The target is a STAS domain-containing protein from Streptomyces.

Target sequence: MSSFRGGGCSLRVVGKVGHRTTDAFADVLETALAWPGDIQVDMQALEFIDLSGVRALARAAARLEDDRRLHVVELAPLLCQVISMVGFDEPSALVVTAQEVPA

Starting minibinder sequence: PDSLKIEMRGYTKDKEFAKKMIKRTDDMFASIRERTESSEDLKKHLSLPLRYEIFDDGELFAEAELILPANN

Computed backbone of the complex, before any changes:
């Protein structure tokens, strides 16, 4: 398994993860965890995420075992700062990659 | 308003696992609908079936759009 062709799950998240949508977001993450291999979460179209949404990402990553990782990609740099304030950059399965801003 | 759209794609060559994940995804969305107390707008958006495709190499695509109306 392990490779892209051996299995995996990817998500694309659009809009807002906040007070009223965080529970739905967490449920989708839990379903994604049931897939084998790494999980990719594309947040290029994410407009907003609050502390509860960030906690949902952290809790999902903390449930991964072995060398599985949860990759958050294309996250706006300001939102990356929010995630860093919660401490997700500790040794965990959560890997966050910010959008590159040219210039 | 608080809206959220999620596209989910899973990849597997195991057809039995793919069927299990389709059902699990269906059950997840049904649970979300139950907890958010359906409105006519929410029912309308969740009434679209999840789209599933199984390719020769086992790619499964699932997409659902959940739009939760802003609280007034």
């Amino acid at each position: 398994m392990s490779s892209f062709r051996g299995g995996g799950c990817s998500l694309r998240v659009v809009g807002k993860v906040g007070h009223r949508t965080t529970d739905a977001f967490a449920d989708v993450l839990e379903t994604a965890l049931a897939w084998p291999g790494d999980i990719q979460v594309d947040m290029q179209a994410l407009e907003f995420i609050d502390l509860s949404g960030v906690r949902a990402l952290a809790r999902a990553a903390a449930r991964l075992e072995d060398d599985r990782r949860l990759h958050v990609v294309e996250l706006a740099p300001l939102l990356c700062q929010v995630i860093s304030m919660v401490g997700f950059d500790e040794p965990s399965a959560l890997v966050v990659t910010a959008q590159e801003v040219p210039a | 308003p608080d809206s959220l759209k999620i596209e989910m794609r899973g990849y597997t060559k195991d057809k039995e696992f793919a069927k299990k994940m389709i059902k699990r995804t269906d059950d997840m969305f049904a649970s979300i609908r139950e907890r958010t107390e359906s409105s006519e707008d929410l029912k309308k958006h969740l009434s679209l079936p999840l789209r599933y495709e199984i390719f020769d190499d086992g790619e499964l695509f699932a997409e659902a759009e959940l739009i939760l109306p802003a609280n007034n």

All structures and binding effects here are computed estimates that only experiments could confirm.

## Step 1: M8Q and T36I

Met8, on the binder's first strand, rests against the target's Cys9, Leu11, Val28 and Thr31, while Thr36, in the first helix, has no lasting contact. Together, the M8Q and T36I swaps greatly boost predicted affinity, and both are carried forward.

Gln8 keeps only Cys9 and Leu11, and Ile36 stays off the target. Elsewhere, the binder's Asp2 gains a salt bridge to target Arg20, and its Leu42 and His45 settle against that arginine. Better seating around Arg20 may explain the gain, but neither swap can be credited alone.

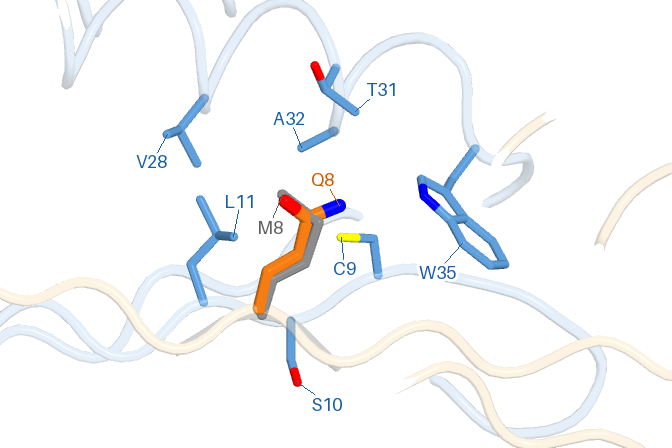
M8Q near target Cys9, Leu11, Val28 and Thr31, with the old side chain gray, the new one orange and target residues blue. Only one of the repeated predictions is pictured each time, with dashes for its possible hydrogen bonds; the discussion ignores those that don't recur across predictions.

## Step 2: I22K

Ile22, in the binder's first helix, makes no regular contact with the target. Provided I22K is present, the binder's hold is predicted to loosen sharply, so Ile22 stays.

Lys22 does not engage the target either, yet the binder moves, losing its Asp2 salt bridge to target Arg20 and its Ser3 backbone hydrogen bond to target Lys16. The isoleucine may support the binder's own fold in a way a charged side chain cannot.

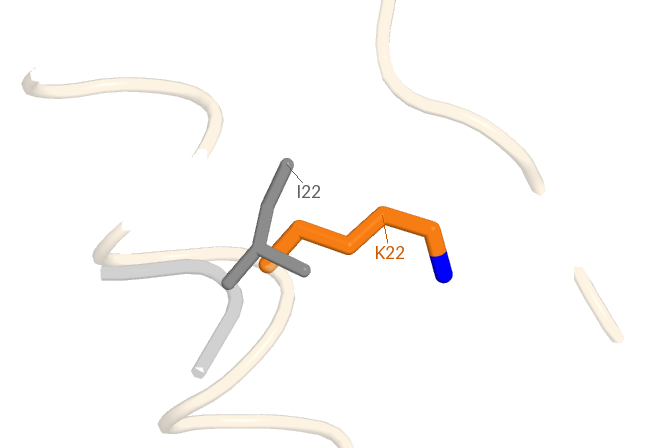
I22K, with no target residue near enough to draw.

## Step 3: Y11N and R35N

The binder's Tyr11 forms a backbone hydrogen bond with target Gly8, and its Arg35, in the first helix, forms a salt bridge with target Asp27. Once Y11N and R35N are introduced, the modelled interaction weakens greatly, and both are dropped.

The variant cannot be placed reliably on the target. Asparagine lacks arginine's charge and reach, and suits a strand less well than tyrosine, so either swap could be responsible.

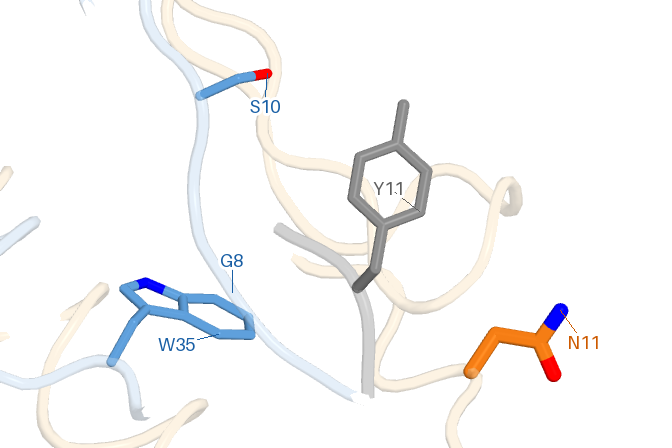
Y11N overlaid on the earlier design's pose, near target Gly8, Ser10 and Trp35.

## Step 4: E7K and L42S

Glu7, on the binder's first strand, pairs through its backbone with target Arg12, and Leu42, in the second helix, leans on target Arg20. In the modelled complex, E7K with L42S is a strongly affinity-reducing change and is not kept.

Lys7 preserves the backbone bond, but Ser42 and the binder's His45 both lose Arg20. A positive charge facing Arg12 and thinner cover around Arg20 are both plausible costs.

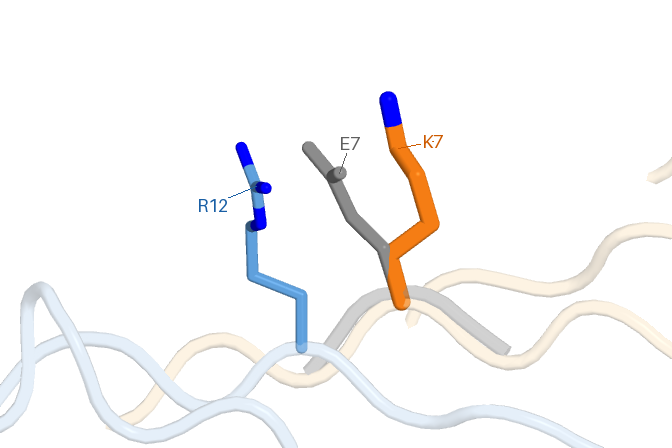
E7K beside target Arg12.

## Step 5: L4N

Leu4, on the binder's first strand, lies against the target's Thr21 and Phe25. The L4N variant is expected to show weaker binding than the best design so far, so Leu4 remains.

Asn4 holds neither contact, and the binder slips, giving up its links to target Arg20 through Asp2 and to Lys16 through Ser3. A polar amide probably fits poorly where leucine covers a largely nonpolar patch.

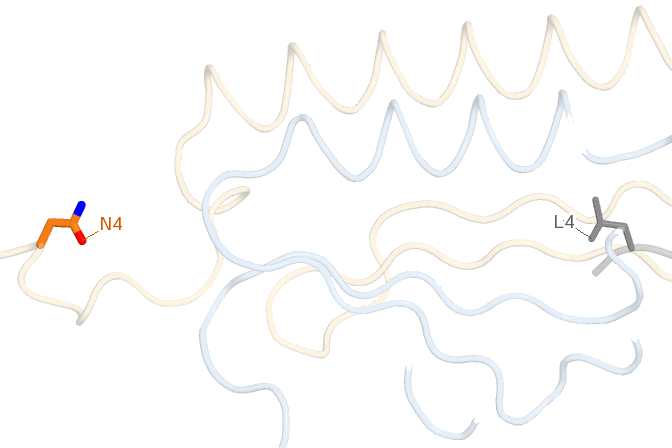
L4N, with the old binder overlaid on the new pose and no target residue within drawing range.

## Step 6: G10W and T12Y

On the binder's first strand, Gly10 just grazes the target's Gly8, Cys9 and Trp35, and Thr12 sits against Trp35. The G10W and T12Y swaps severely compromise predicted affinity and are set aside.

No trustworthy binding position emerges. Two large rings may overcrowd the space beside target Trp35, though their effects cannot be separated.

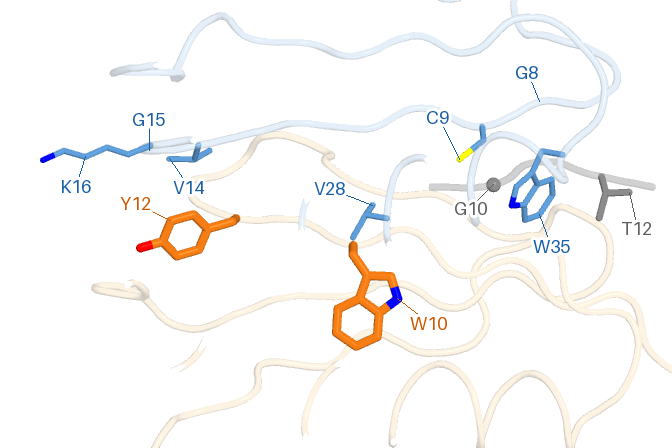
G10W and T12Y overlaid on the earlier design's pose, with target residues including Gly8, Cys9 and Trp35.

## Step 7: Y11M

This swap changes only the binder's Tyr11, the backbone partner of target Gly8. With Y11M present, the computed hold on the target loosens greatly, and tyrosine is retained.

Met11 loses that hydrogen bond, and the binder's Leu48 parts from target Ala24. Methionine has the same backbone groups, so the tyrosine ring may help keep this end of the strand in place, which would also fit step 3.

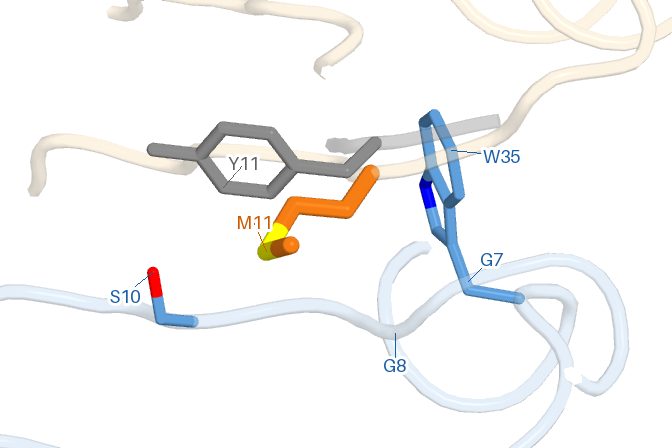
Y11M near target Gly7, Gly8, Ser10 and Trp35.

## Step 8: E7R and D41N

The binder's Glu7 is backbone-bonded to target Arg12, and Asp41, in its second helix, forms a salt bridge with target Arg20. Once E7R and D41N are made, the predicted interaction becomes much weaker, so neither goes forward.

Arg7 keeps the backbone bond but brings a like charge close to Arg12, while neutral Asn41 lets go of Arg20. Each swap removes an acid facing an arginine, and both probably contribute.

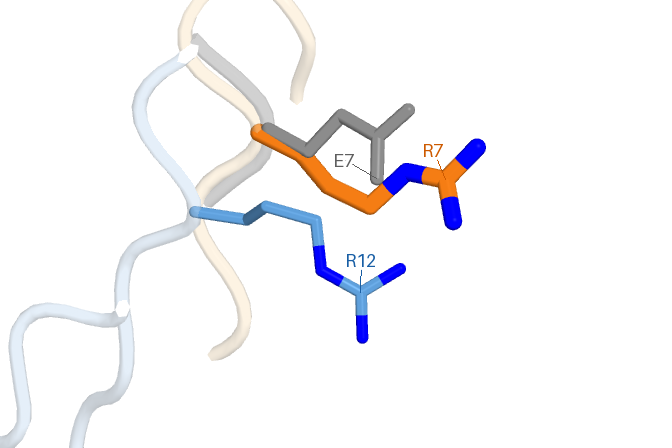
E7R beside target Arg12.

## Step 9: L4K and I54V

The binder's Leu4 contacts target Thr21 and Phe25, and Ile54, on its second strand, contacts target Trp35. For the complex, L4K with I54V is predicted to be a heavily affinity-reducing change, and it is discarded.

The variant's placement is too uncertain to read contacts from. Burying a lysine near Phe25 would be costly, consistent with the loss for asparagine at this position, but the shorter valine may also matter.

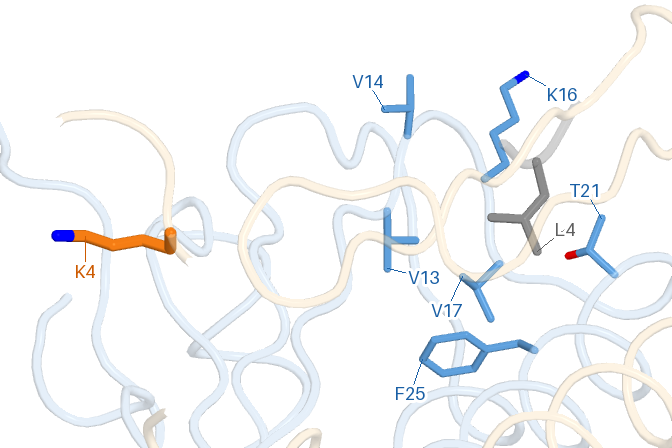
L4K overlaid on the earlier design's pose, with target residues including Val17, Thr21 and Phe25.

## Step 10: E7Y

Here the binder's Glu7, paired with the backbone of target Arg12, is swapped alone. The E7Y variant is expected to bind far more weakly than the best design so far, so Glu7 stays.

Tyr7 keeps the hydrogen bond and even lays its side chain against Arg12, so the contacts alone do not explain the loss. As with lysine and arginine here, the missing negative charge is a likely cause.

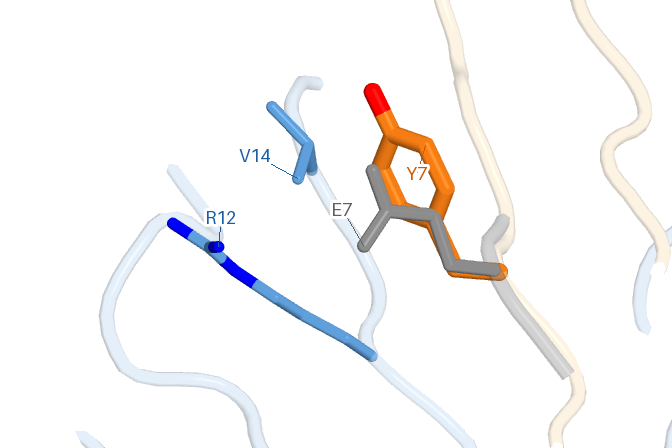
E7Y near target Arg12 and Val14.

## Step 11: D2W

Asp2, at the start of the binder's first strand, touches target Arg20 and forms a salt bridge with it. The D2W swap cuts predicted affinity sharply and is not adopted.

Trp2 turns instead to the target's Lys16, Gly18 and Phe48, and the binder's Glu7 gains a salt bridge to Arg12. These additions apparently cannot replace the charge pairing at Arg20.

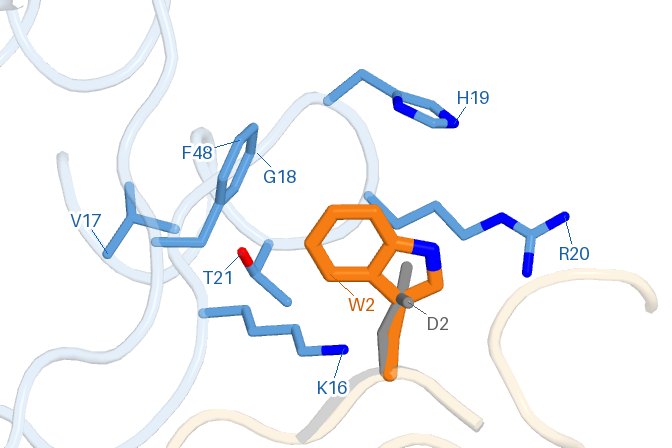
D2W among target residues including Lys16, Gly18, Arg20 and Phe48.

## Step 12: M28L

Met28, in the binder's first helix, lies against Asp27 and Val28 of a target helix. With M28L present, the binder's grip is predicted to hold about steady, and the best design so far keeps Met28.

Leu28 retains only Asp27. The binder's Tyr52 gains a hydrogen bond to target Trp35, while its Arg24 and Ile32 lose target Ala34 and Ala24. Leucine is similarly sized and nonpolar, and the small rearrangements seem to cancel.

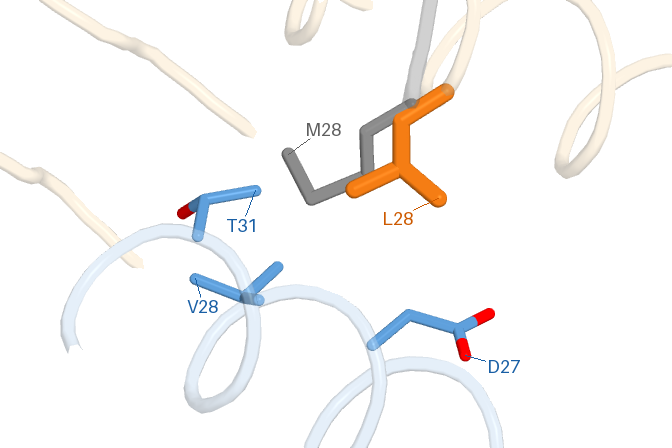
M28L near target Asp27, Val28 and Thr31.

## Step 13: L50R

Leu50, on the binder's second strand, only brushes target Val28. Once L50R is introduced, the computed interaction weakens drastically, so leucine remains.

Arg50 finds no stable partner on the target, and the binder's Thr12 and Phe17 both lose target Trp35. A long, charged side chain may disturb the nonpolar packing that positions these residues.

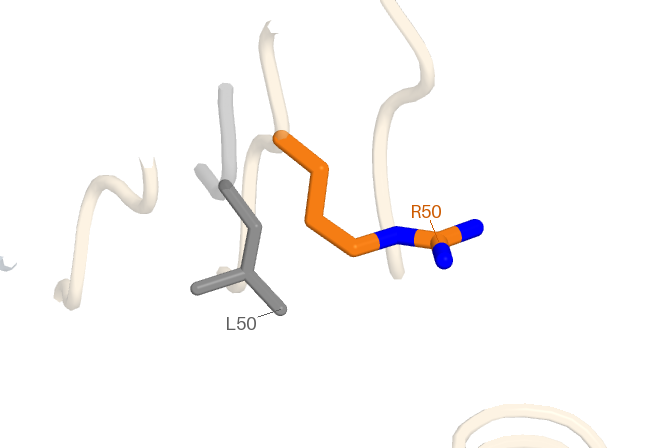
L50R, with the old binder overlaid on the new pose and no target residue close enough to show.

## Step 14: Q8M and F17L

The binder's Gln8 touches target Cys9 and Leu11, and Phe17, in its first helix, rests on target Trp35 and Pro36. In the model, Q8M with F17L is an affinity-reducing change, and both swaps are left behind.

The restored Met8 regains target Val28 and Thr31, but Leu17 reaches only Pro36, and the binder's Asp2 and Asp41 lose their salt bridges to target Arg20. Losing the ring beside Trp35 could explain the drop. So could methionine's return, since the Asp2 bridge first appeared when Met8 was replaced.

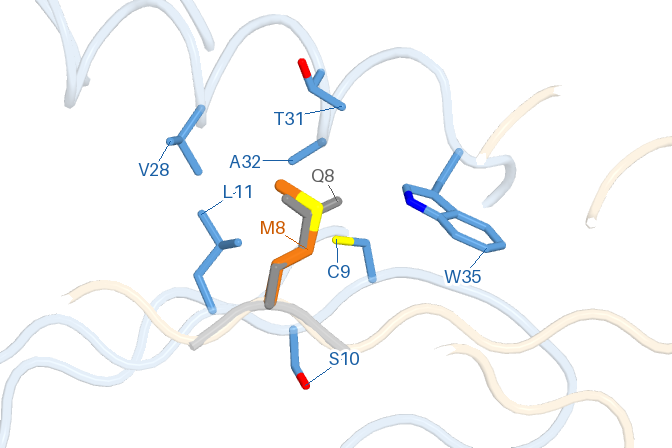
Q8M with target residues including Cys9, Leu11, Val28 and Thr31.

## Step 15: H45F

His45, in the binder's second helix, sits against target Arg20. The H45F variant is predicted to show much weaker binding than the best design so far and is dropped.

Phe45 does not keep the contact. The binder's Asp2 switches its salt bridge from Arg20 to target Lys16, and its Tyr11 loses the backbone bond to target Gly8. Histidine's smaller, polar ring probably suits the charged cluster around Arg20 better.

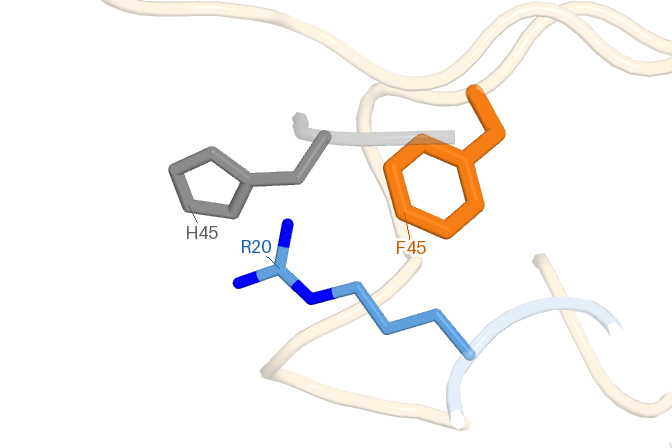
H45F near target Arg20, with the old binder overlaid on the new pose.

## Step 16: N71P

Asn71, in the binder's C-terminal loop, has no persistent target contact in the best design so far. The N71P swap boosts predicted affinity and is carried forward.

Pro71 also stays clear of the target, so contacts do not explain the gain. Proline restricts the backbone and may steady the tail.

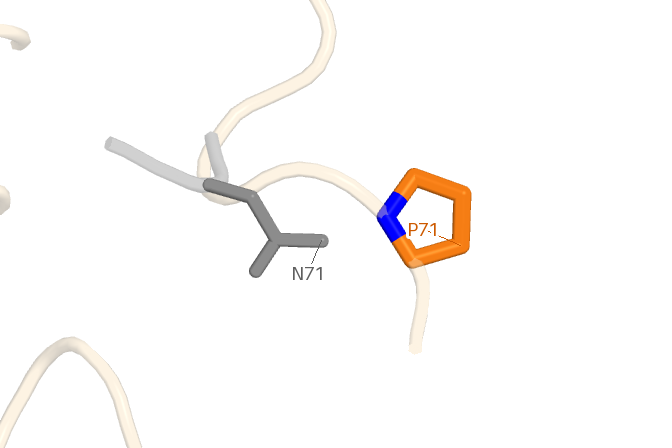
N71P, with the old binder overlaid on the new pose and no target residue near enough to draw.

## Step 17: D2N and E7L

In the design now carrying Pro71, the binder's Asp2 forms a salt bridge with target Arg20, and its Glu7 holds target Arg12 by both a salt bridge and a backbone bond. With D2N and E7L present, the modelled hold loosens severely, and neither is kept.

The binder adopts another orientation, in which neither new residue engages the target. Neutralizing both acids probably removes the charge pairing that aligns the first strand.

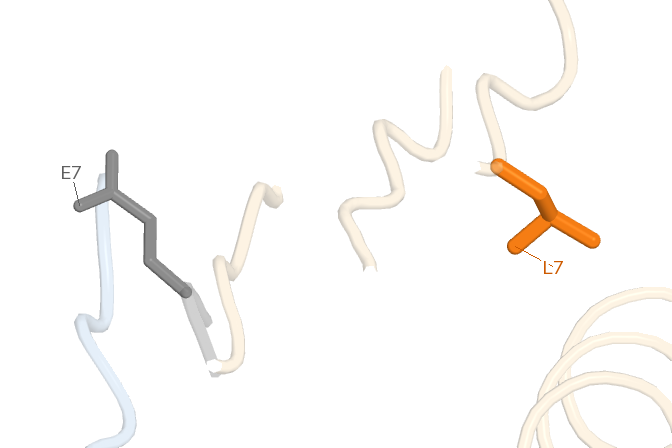
E7L, with the old binder overlaid on the new pose and no target residue within drawing range.

## Step 18: E7M and L46H

The binder's Glu7 has the same links to target Arg12, and Leu46, on its second strand, lightly touches target Arg20 and Thr21. Once E7M and L46H are introduced, the predicted interaction weakens greatly, so both are rejected.

The binder again sits differently, with Met7 and His46 out of regular contact. The loss fits every other replacement of Glu7, although a polar ring at position 46 may add to it.

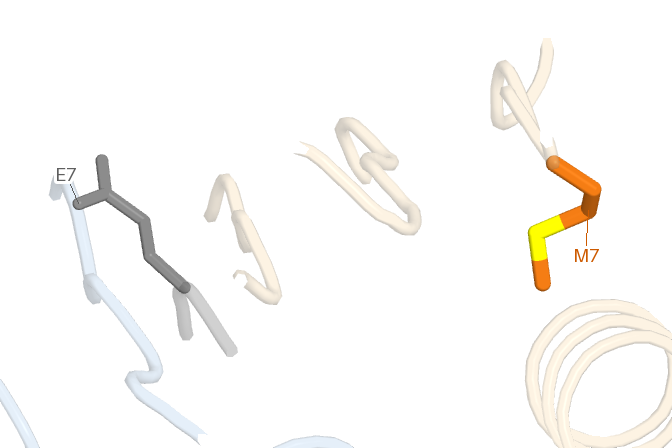
E7M, with the old binder overlaid on the new pose and no target residue close enough to show.

## What this target wants from a binder

The best design overall comes from step 16 and carries M8Q, T36I and N71P. It is predicted to bind far better than the starting design, with a confidently modelled interface.

Final sequence: PDSLKIEQRGYTKDKEFAKKMIKRTDDMFASIRERIESSEDLKKHLSLPLRYEIFDDGELFAEAELILPAPN

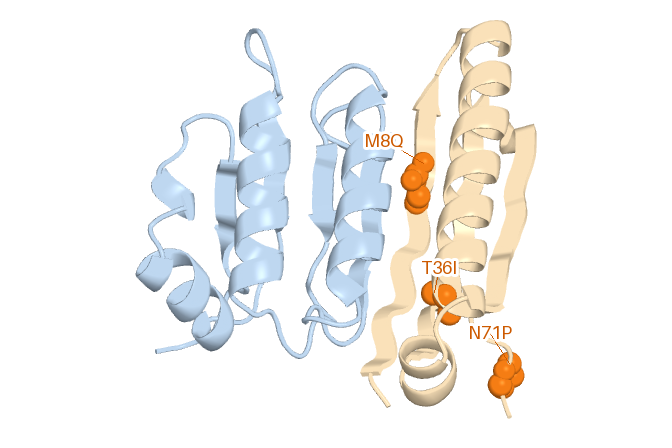
The final complex, with the target pale blue, the binder pale orange and side chains that differ from the start as orange spheres.

The predictions favor a binder strand running along the target's, with binder residues 3, 5, 7, 9 and 11 backbone-bonded to target Lys16, Val14, Arg12, Ser10 and Gly8. They favor acids facing the target's arginines: Glu7 at Arg12, and Asp2 and Asp41 at Arg20, supported by Leu42 and His45. The clearest evidence, from single swaps, is for Asp2, Glu7 and His45, along with Tyr11 at the strand's end.

Nonpolar side chains are favored at binder positions 4 and 6, which cover target Val17, Thr21, Phe25 and Val28. The binder's Thr12, Phe17, Met21 and Ile54 surround target Trp35, and its Arg35 pairs with target Asp27, though none is tested alone. Position 28 accepts methionine or leucine. Gln8 and Ile36 are favored as a pair, and proline is favored in the tail.

The predictions argue against neutralizing or reversing the acids, placing polar or charged side chains at position 4, or adding large rings at positions 10 and 12 together. They also disfavor positive charges at Ile22 and Leu50, which appear to matter despite making little or no contact with the target.